# Side-chain swaps in a minibinder against a DUF1905 domain-containing protein

The target was a DUF1905 domain-containing protein from Actinomycetes.

Target sequence: MRIRAELQATGGTTTGFPIGDDAVAGLGGGGRPKVVVTVNGHSWRSSIAKMRGSYWLGVSAEHRAGAGIAAGDAVDLDVVLDDAPREVEVPADLAEALAATPAAQAFWDTLSYSNKSYHVLQVTGAKTAETRARRIEKSITLLSSGKAR

Starting binder sequence: GDLEQLKRDREEFIRLFKKAQELEYPTEIMIAADRMIKLLRRAKERGQYLVSPEELQFIYERMFFKMMANGVDPDFIAEFVEVVDEAIRLKEEQ

Computed backbone of the complex, before any changes:
Amino acid sequence: MRIRAELQATGGTTTGFPIGDDAVAGLGGGGRPKVVVTVNGHSWRSSIAKMRGSYWLGVSAEHRAGAGIAAGDAVDLDVVLDDAPREVEVPADLAEALAATPAAQAFWDTLSYSNKSYHVLQVTGAKTAETRARRIEKSITLLSSGKAR
Amino acid sequence: GDLEQLKRDREEFIRLFKKAQELEYPTEIMIAADRMIKLLRRAKERGQYLVSPEELQFIYERMFFKMMANGVDPDFIAEFVEVVDEAIRLKEEQ
């Protein structure tokens, strides 16, 4: 889908494109579509989300630089649904802890990508083995009680 | 006491917001935003307000665009938006 929009400064160092309701409906990916955006031959994975009645596609400084665009520019976007499967690689120690706790494993299997990703990132971001073990235990406790995070 | 806890929670909420604005990795931004959500939920349970509705509106918009631009999962962004919208809406209705 081709969209013509002005890149707007959105506060701080961020920018975004306003996206019309009809364009979001035309993509067919629901109200929070995951997309691949191409501008000036530069492509990246992104999403569209609604805030205060308007849809937005946010653009990082990295992608502004890659596309050669700045706030105030009128830009042609090529936007398509990103239908690639989103799987979370679970580290072996977290996987073993889940497997050892059937209630946690069962609830884990129902989680969204973002909730699974949260737990993995908490574990892999630990700087010490002690902190890592504590975060795994916290994840198992939360999941066993039916809490996503 | 409760006043001291509110002051600490307010300071932590503002600190997390400022930190999130300086982060670039979606994982770090999401972790900061999740802690902000937890503080908002605690304040709601206690009938407290961490910041004014005007401040919360400003923080909300800045966090929305920060998370979106840096590739935070849209399902998490929607959760953040819903928690903050509820807090703003309840205050405005009083």

All structures and binding outcomes described here came from computed predictions of the interface, not from measurements.

## Round 1: F65I

The starting binder served as the first parent sequence. Its F65, in helix 3, lay against target T10, M51 and W56. With F65I, predicted binding was much weaker, and the binder could not be placed reliably. Isoleucine is also hydrophobic, but its shorter, branched side chain probably could not cover the same surface as the ring.

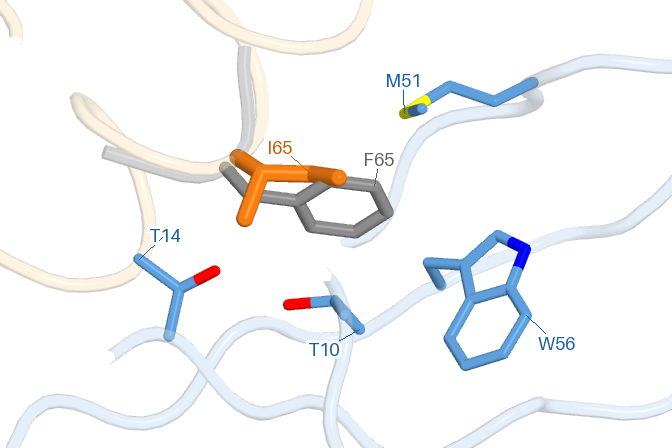
F65I is shown with the old side chain in gray, the new one in orange, and target T10, T14, M51 and W56 in blue. Dashes in these pictures mark polar contacts in a single prediction; the text counts only contacts that most of the models share.

## Round 2: D34L and D75S

Binder D34, in helix 2, formed a hydrogen bond to target Y118 and a salt bridge to target R149, while D75, in helix 4, paired with target R32. Together, D34L and D75S caused a large predicted loss. No dependable binding arrangement emerged. Removing two acids that faced arginines was a plausible cause, though their shares could not be separated.

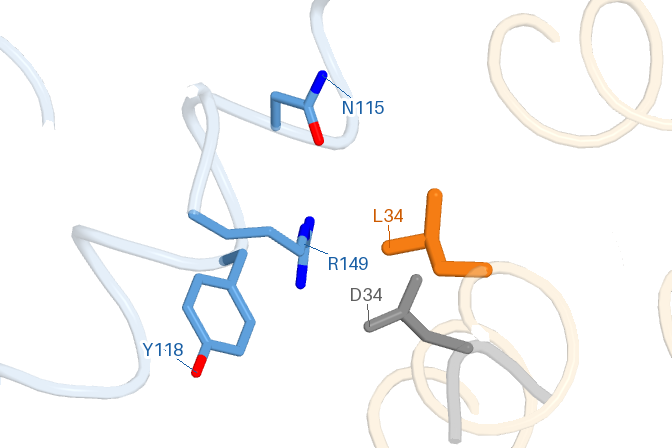
D34L is shown beside target N115, Y118 and R149.

## Round 3: A69H and D75L

A69H enlarged a helix 3 residue that sat against target G58 and V59, and D75L replaced the partner of target R32. The modelled interaction became far weaker, leaving the binder's position uncertain. Histidine may have crowded the target backbone, and leucine could offer the arginine no opposite charge.

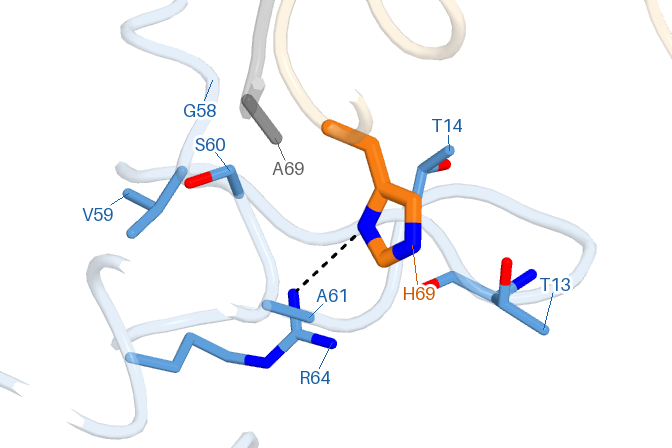
A69H is shown near target T14, G58, V59 and S60.

## Round 4: D75N and E79L

D75N and E79L neutralized two helix 4 acids that paired with target R32 and R149, respectively. The combination was predicted to be severely damaging. Neither new residue kept a consistent contact, and helix 2 lost packing on target L121 and Y118 as well as its salt bridge to R149. Charge pairing on helix 4 may therefore have helped seat the neighboring helix.

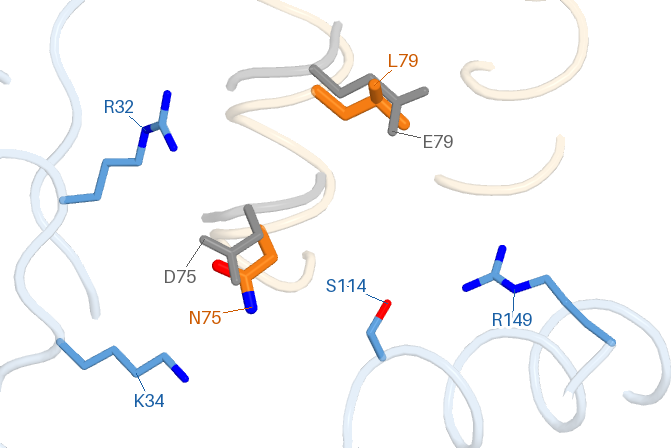
D75N and E79L are shown with target R32, K34, S114 and R149.

## Round 5: F65T and D73L

F65T removed the ring that met target T10, M51 and W56. D73L replaced a loop acid that formed a salt bridge to target K34 and a hydrogen bond to S114. Predicted binding fell sharply, and the complex could not be modelled with confidence. Lost nonpolar packing, lost polar contacts or both could have been responsible.

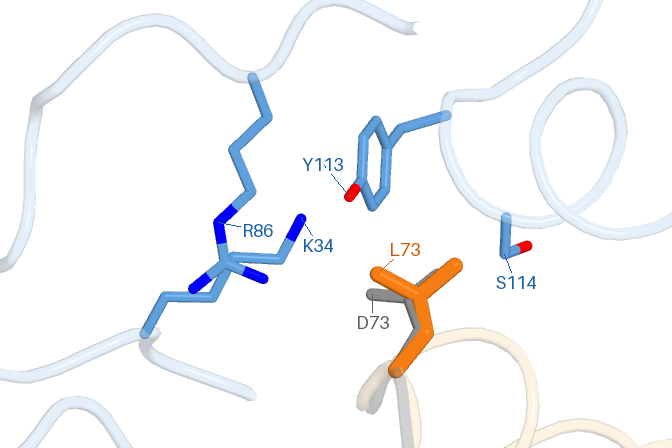
D73L is shown with the variant overlaid on the parent's pose, near target K34, R86, Y113 and S114.

## Round 6: R62K

Binder R62, in helix 3, rested on target G11. The swap R62K preserved its positive charge, but the modelled interaction got weaker. Lysine still touched G11, so the contacts did not explain the difference.

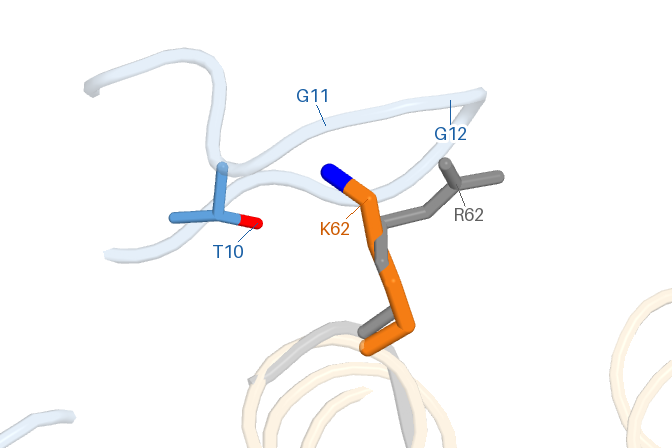
R62K is shown beside target T10, G11 and G12.

## Round 7: F64R

F64R replaced a helix 3 ring that covered target A49, K50, M51 and W56. A large predicted loss followed, with no trustworthy placement of the binder. Arginine was probably a poor match for this mostly nonpolar strand surface, where its charge would be costly to bury.

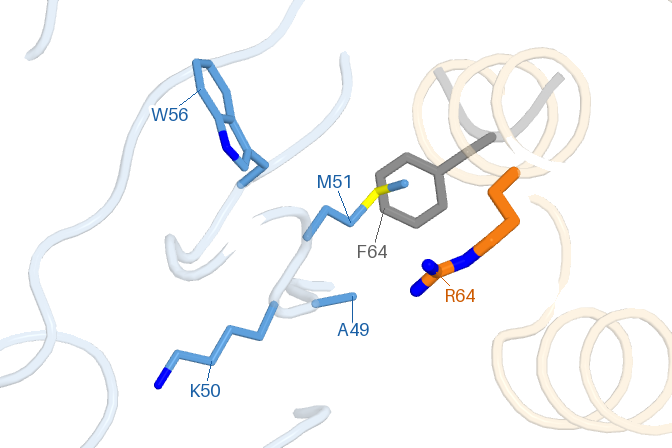
F64R is shown against target A49, K50, M51 and W56.

## Round 8: F58K

Binder F58, also in helix 3, had no consistent contact with the target. F58K left predicted binding about the same and was not kept. Lysine likewise stayed clear of the target, although binder F65 gained a contact with target T14 and binder A69 lost one with target G58. Lying outside the interface probably made this position tolerant.

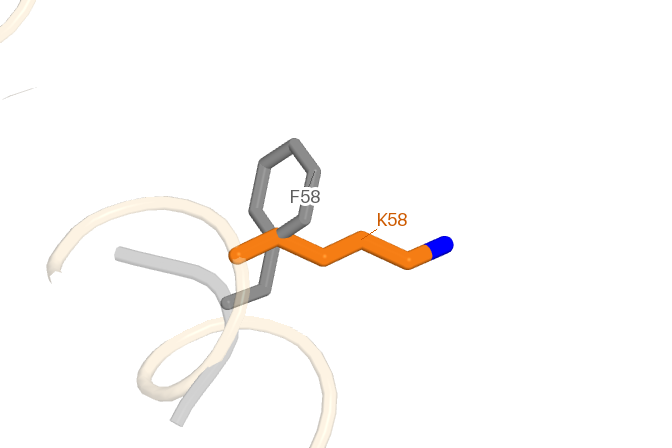
F58K is shown with no target residue close enough to draw.

## Round 9: Y60K

Y60K exchanged a helix 3 tyrosine that leaned on target M51 for a flexible, charged residue. Predicted binding was stronger, and the swap entered the parent sequence.

Lysine still touched M51, and binder P74 gained packing on target R32. Meanwhile, binder E61 and M68 lost contact with target M51 and L57, respectively, and binder D73 lost its hydrogen bond to target S114. The binder may have settled differently, but these mixed changes gave no clear reason for the gain.

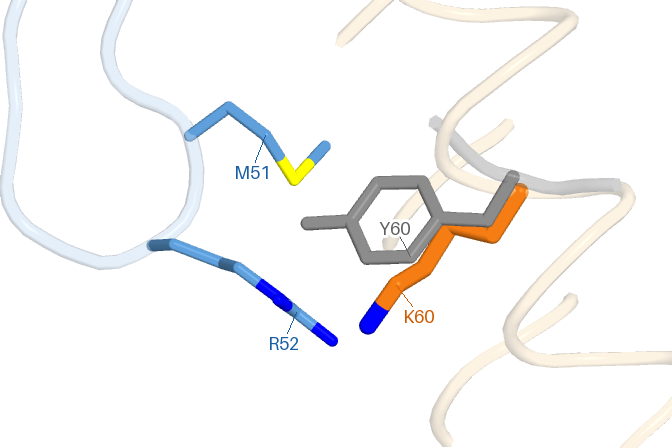
Y60K is shown beside target M51 and R52.

## Round 10: M68F

In the new parent sequence, M68 of helix 3 touched target I48 and A49. M68F made the modelled interaction much weaker. The ring lay on target S47 and A49, while binder F64, A69 and P74 lost contact with target W56, V59 and R32, respectively. A rigid, bulky group here probably displaced its neighbors.

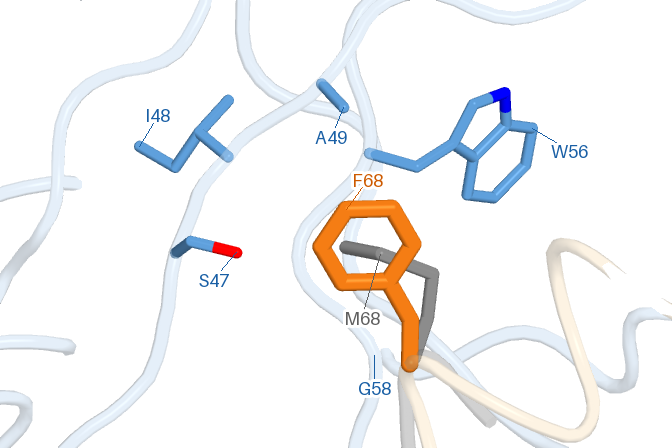
M68F is shown with target S47, I48, A49, W56 and G58.

## Round 11: Y25E and M68L

Y25E altered a binder loop residue with no lasting target contact, and M68L replaced the methionine on target I48 and A49. The pair produced a predicted gain, and both swaps joined Y60K in the parent sequence.

L68 nestled against target W56, L57 and G58, E25 only grazed target L121, and binder I31 gained contact with target Q122. Leucine may have fitted the strand surface without the bulk of a ring, but neither swap was tested alone.

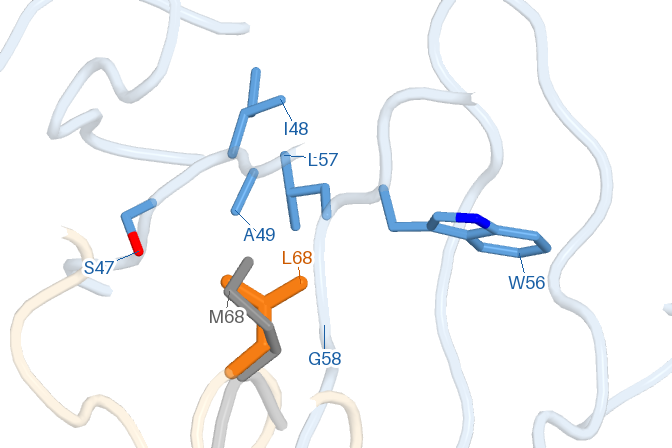
M68L is shown among target S47, I48, A49, W56, L57 and G58.

## Round 12: F76E and E79D

F76E and E79D changed two helix 4 partners of target R149, a ring that rested on it and an acid that paired with it. The swaps were predicted to be tolerated, with little net change, and were not retained. E76 formed a hydrogen bond to target S114, whereas the shorter D79 had no regular partner. The new bond may have offset the lost contacts, which included some made by binder M30 and I31.

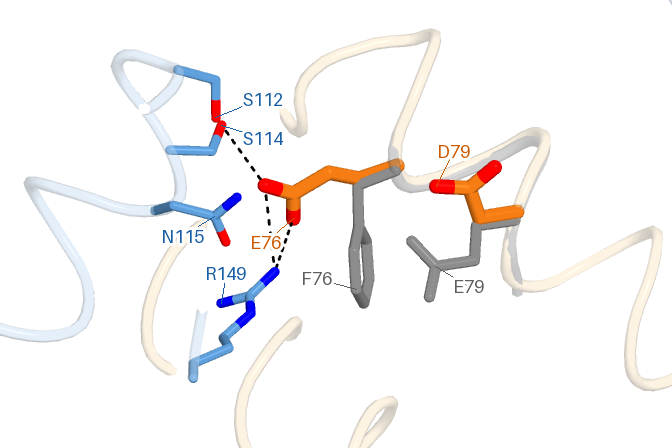
F76E and E79D are shown near target S112, S114, N115 and R149.

## Round 13: K38L

Binder K38, in helix 2, only brushed target Y118 and R149. With K38L, predicted binding was weaker. Leucine made no persistent contact, a change too small to explain the result. A polar side chain may simply have suited this edge of the interface better.

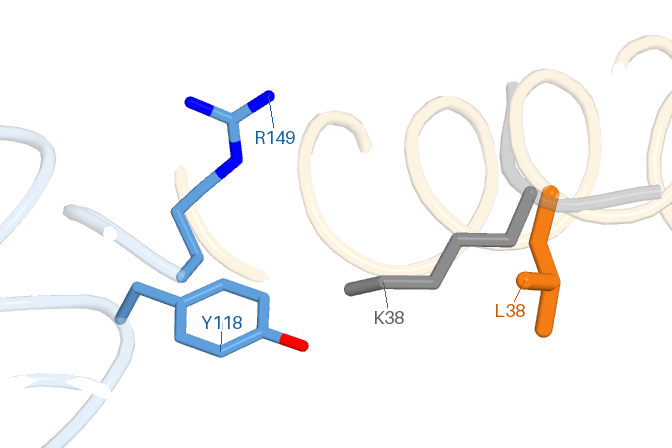
K38L is shown near target Y118 and R149.

## Round 14: A69Y

Binder A69 sat against target G58 and V59, and its backbone formed a hydrogen bond to that of target S60. A69Y was predicted to be highly damaging.

Tyrosine formed a hydrogen bond to target T10 and spread over T14, T15, G16, L57 and G58. However, binder R62, F64 and L68 lost their respective contacts with target G11, W56 and L57. The large side chain apparently made its own contacts at the expense of the helix's close fit.

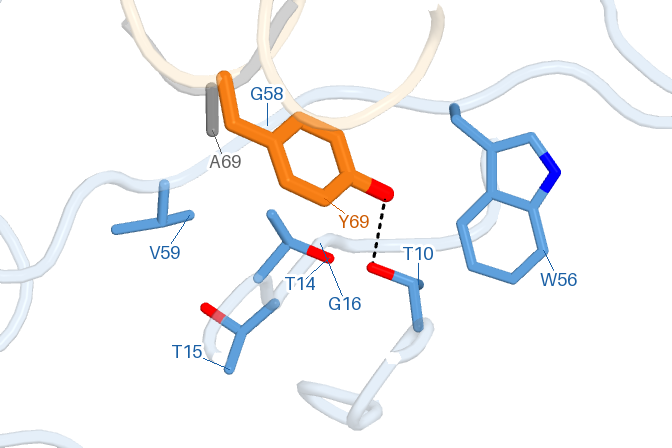
A69Y is shown among target T10, T14, T15, G16, G58 and V59.

## Round 15: D34N

D34N removed the charge from the binder aspartate that engaged target Y118 and R149. The modelled interaction was essentially unchanged, and the parent sequence kept D34. Asparagine formed hydrogen bonds to both target residues, suggesting that a similarly shaped polar group could stand in for the salt bridge.

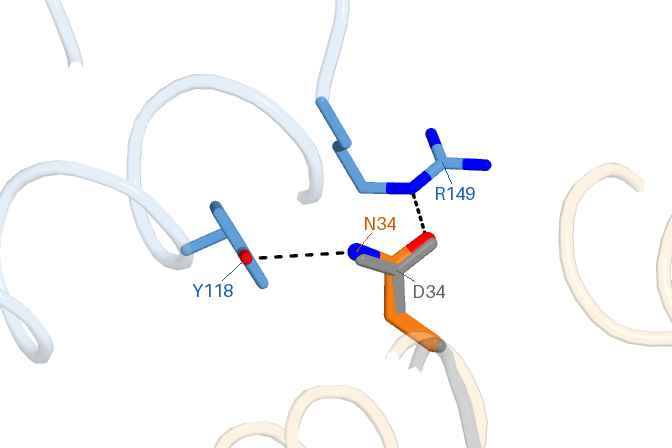
D34N is shown with target Y118 and R149.

## Round 16: E25F and F64I

E25F replaced the loop residue that skimmed target L121, and F64I replaced the ring spanning target A49, K50, M51 and W56. Predicted binding became far weaker. F25 found no stable partner, I64 reached only M51, and binder K60 lost its hold on that methionine. Reduced coverage at position 64 was a likely contributor, although E25F may have mattered too.

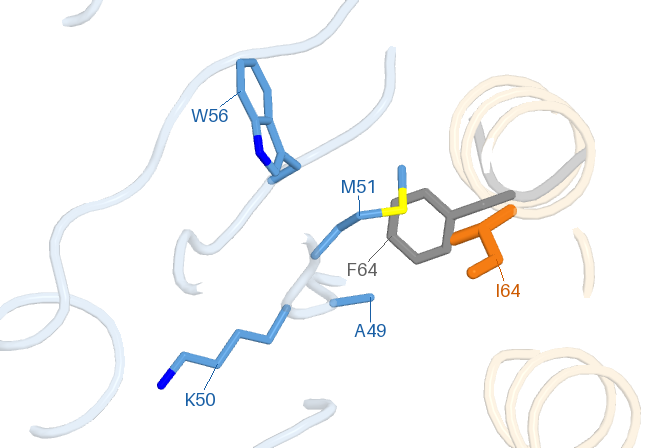
F64I is shown against target A49, K50, M51 and W56.

## Round 17: T27Y and F64S

T27Y enlarged a helix 2 residue touching target S117 and L121, while F64S took the ring off target A49, K50, M51 and W56. The result was a predicted loss. S64 retained only M51, and Y27 extended across target L121, Q122 and G125. Binder R41 also came near the like-charged target R149. The loss was milder than in the other rounds that replaced F64, perhaps because tyrosine compensated or serine was easier to accommodate.

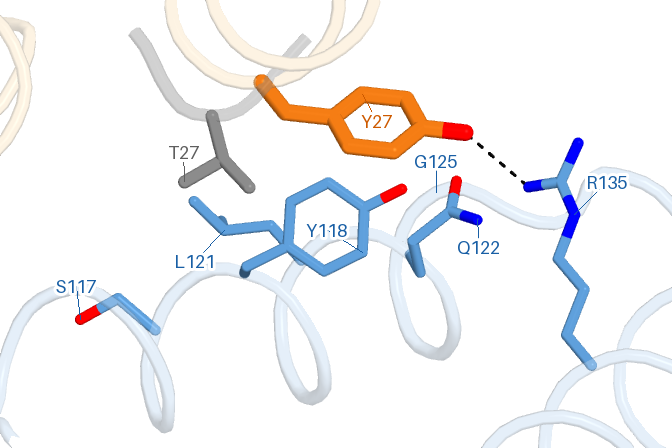
T27Y is shown near target S117, L121, Q122 and G125.

## Round 18: T27I and K66N

T27I changed the threonine on target S117 and L121, and K66N shortened a helix 3 residue lying on target T14. Predicted binding held about level, and neither swap was adopted. I27 kept the same partners, while N66 made only glancing contact with T14. Binder A69 now touched that threonine, possibly making up the difference.

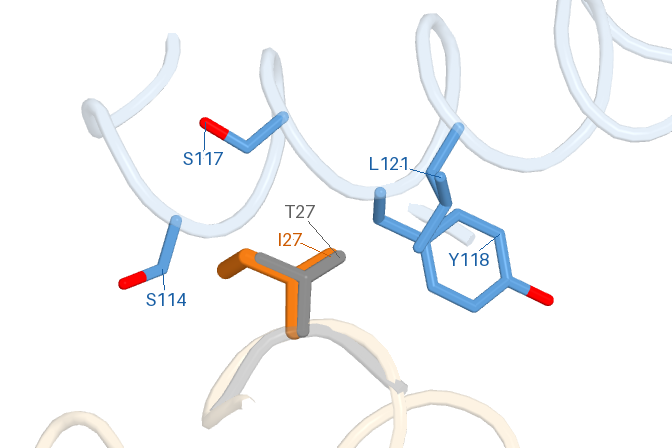
T27I is shown beside target S114, S117, Y118 and L121.

## The design with Y25E, Y60K and M68L

The best design overall carried Y25E, Y60K and M68L, and its predicted binding was much stronger than that of the starting binder.

Final binder sequence: GDLEQLKRDREEFIRLFKKAQELEEPTEIMIAADRMIKLLRRAKERGQYLVSPEELQFIKERMFFKMLANGVDPDFIAEFVEVVDEAIRLKEEQ

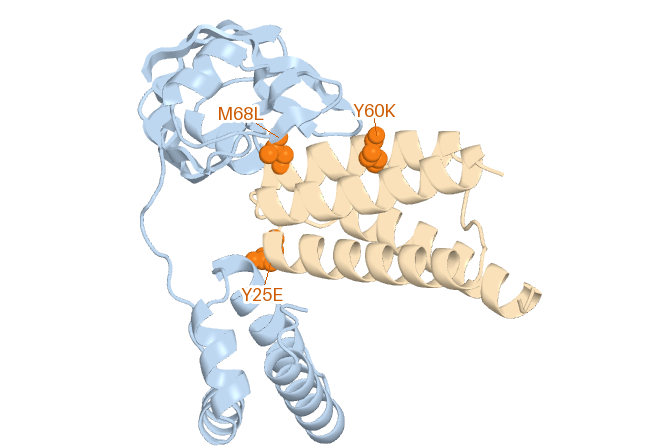
The whole final complex is shown with the target in pale blue, the binder in pale orange, and the side chains changed by Y25E, Y60K and M68L as orange spheres.

## What the predictions favor

The predictions favored a close fit of binder helix 3 against the target strands around M51, W56 and G58. That meant phenylalanine at 64 and 65, an aliphatic residue at 68 (leucine in the best design) and a small alanine at 69. Lysine was preferred to tyrosine at 60, and arginine to lysine at 62.

Around this core, the favored designs met the target's positive residues with acidic or polar partners. Binder D73 faced target K34 and binder D75 faced target R32, although neither was changed alone. Position 34 accepted aspartate or asparagine opposite target Y118 and R149, and lysine was preferred to leucine at 38. Binder T27, M30 and I31 supplied packing on the helical target surface from S114 to Q122. Position 58 tolerated change, as did the pairs T27I with K66N and F76E with E79D.

The predictions argued against removing either central phenylalanine, putting a ring at 68 or 69, or stripping several acids without supplying new partners for the target's arginines. Extra contacts from one large side chain appeared to be a poor trade when its neighbors lost theirs.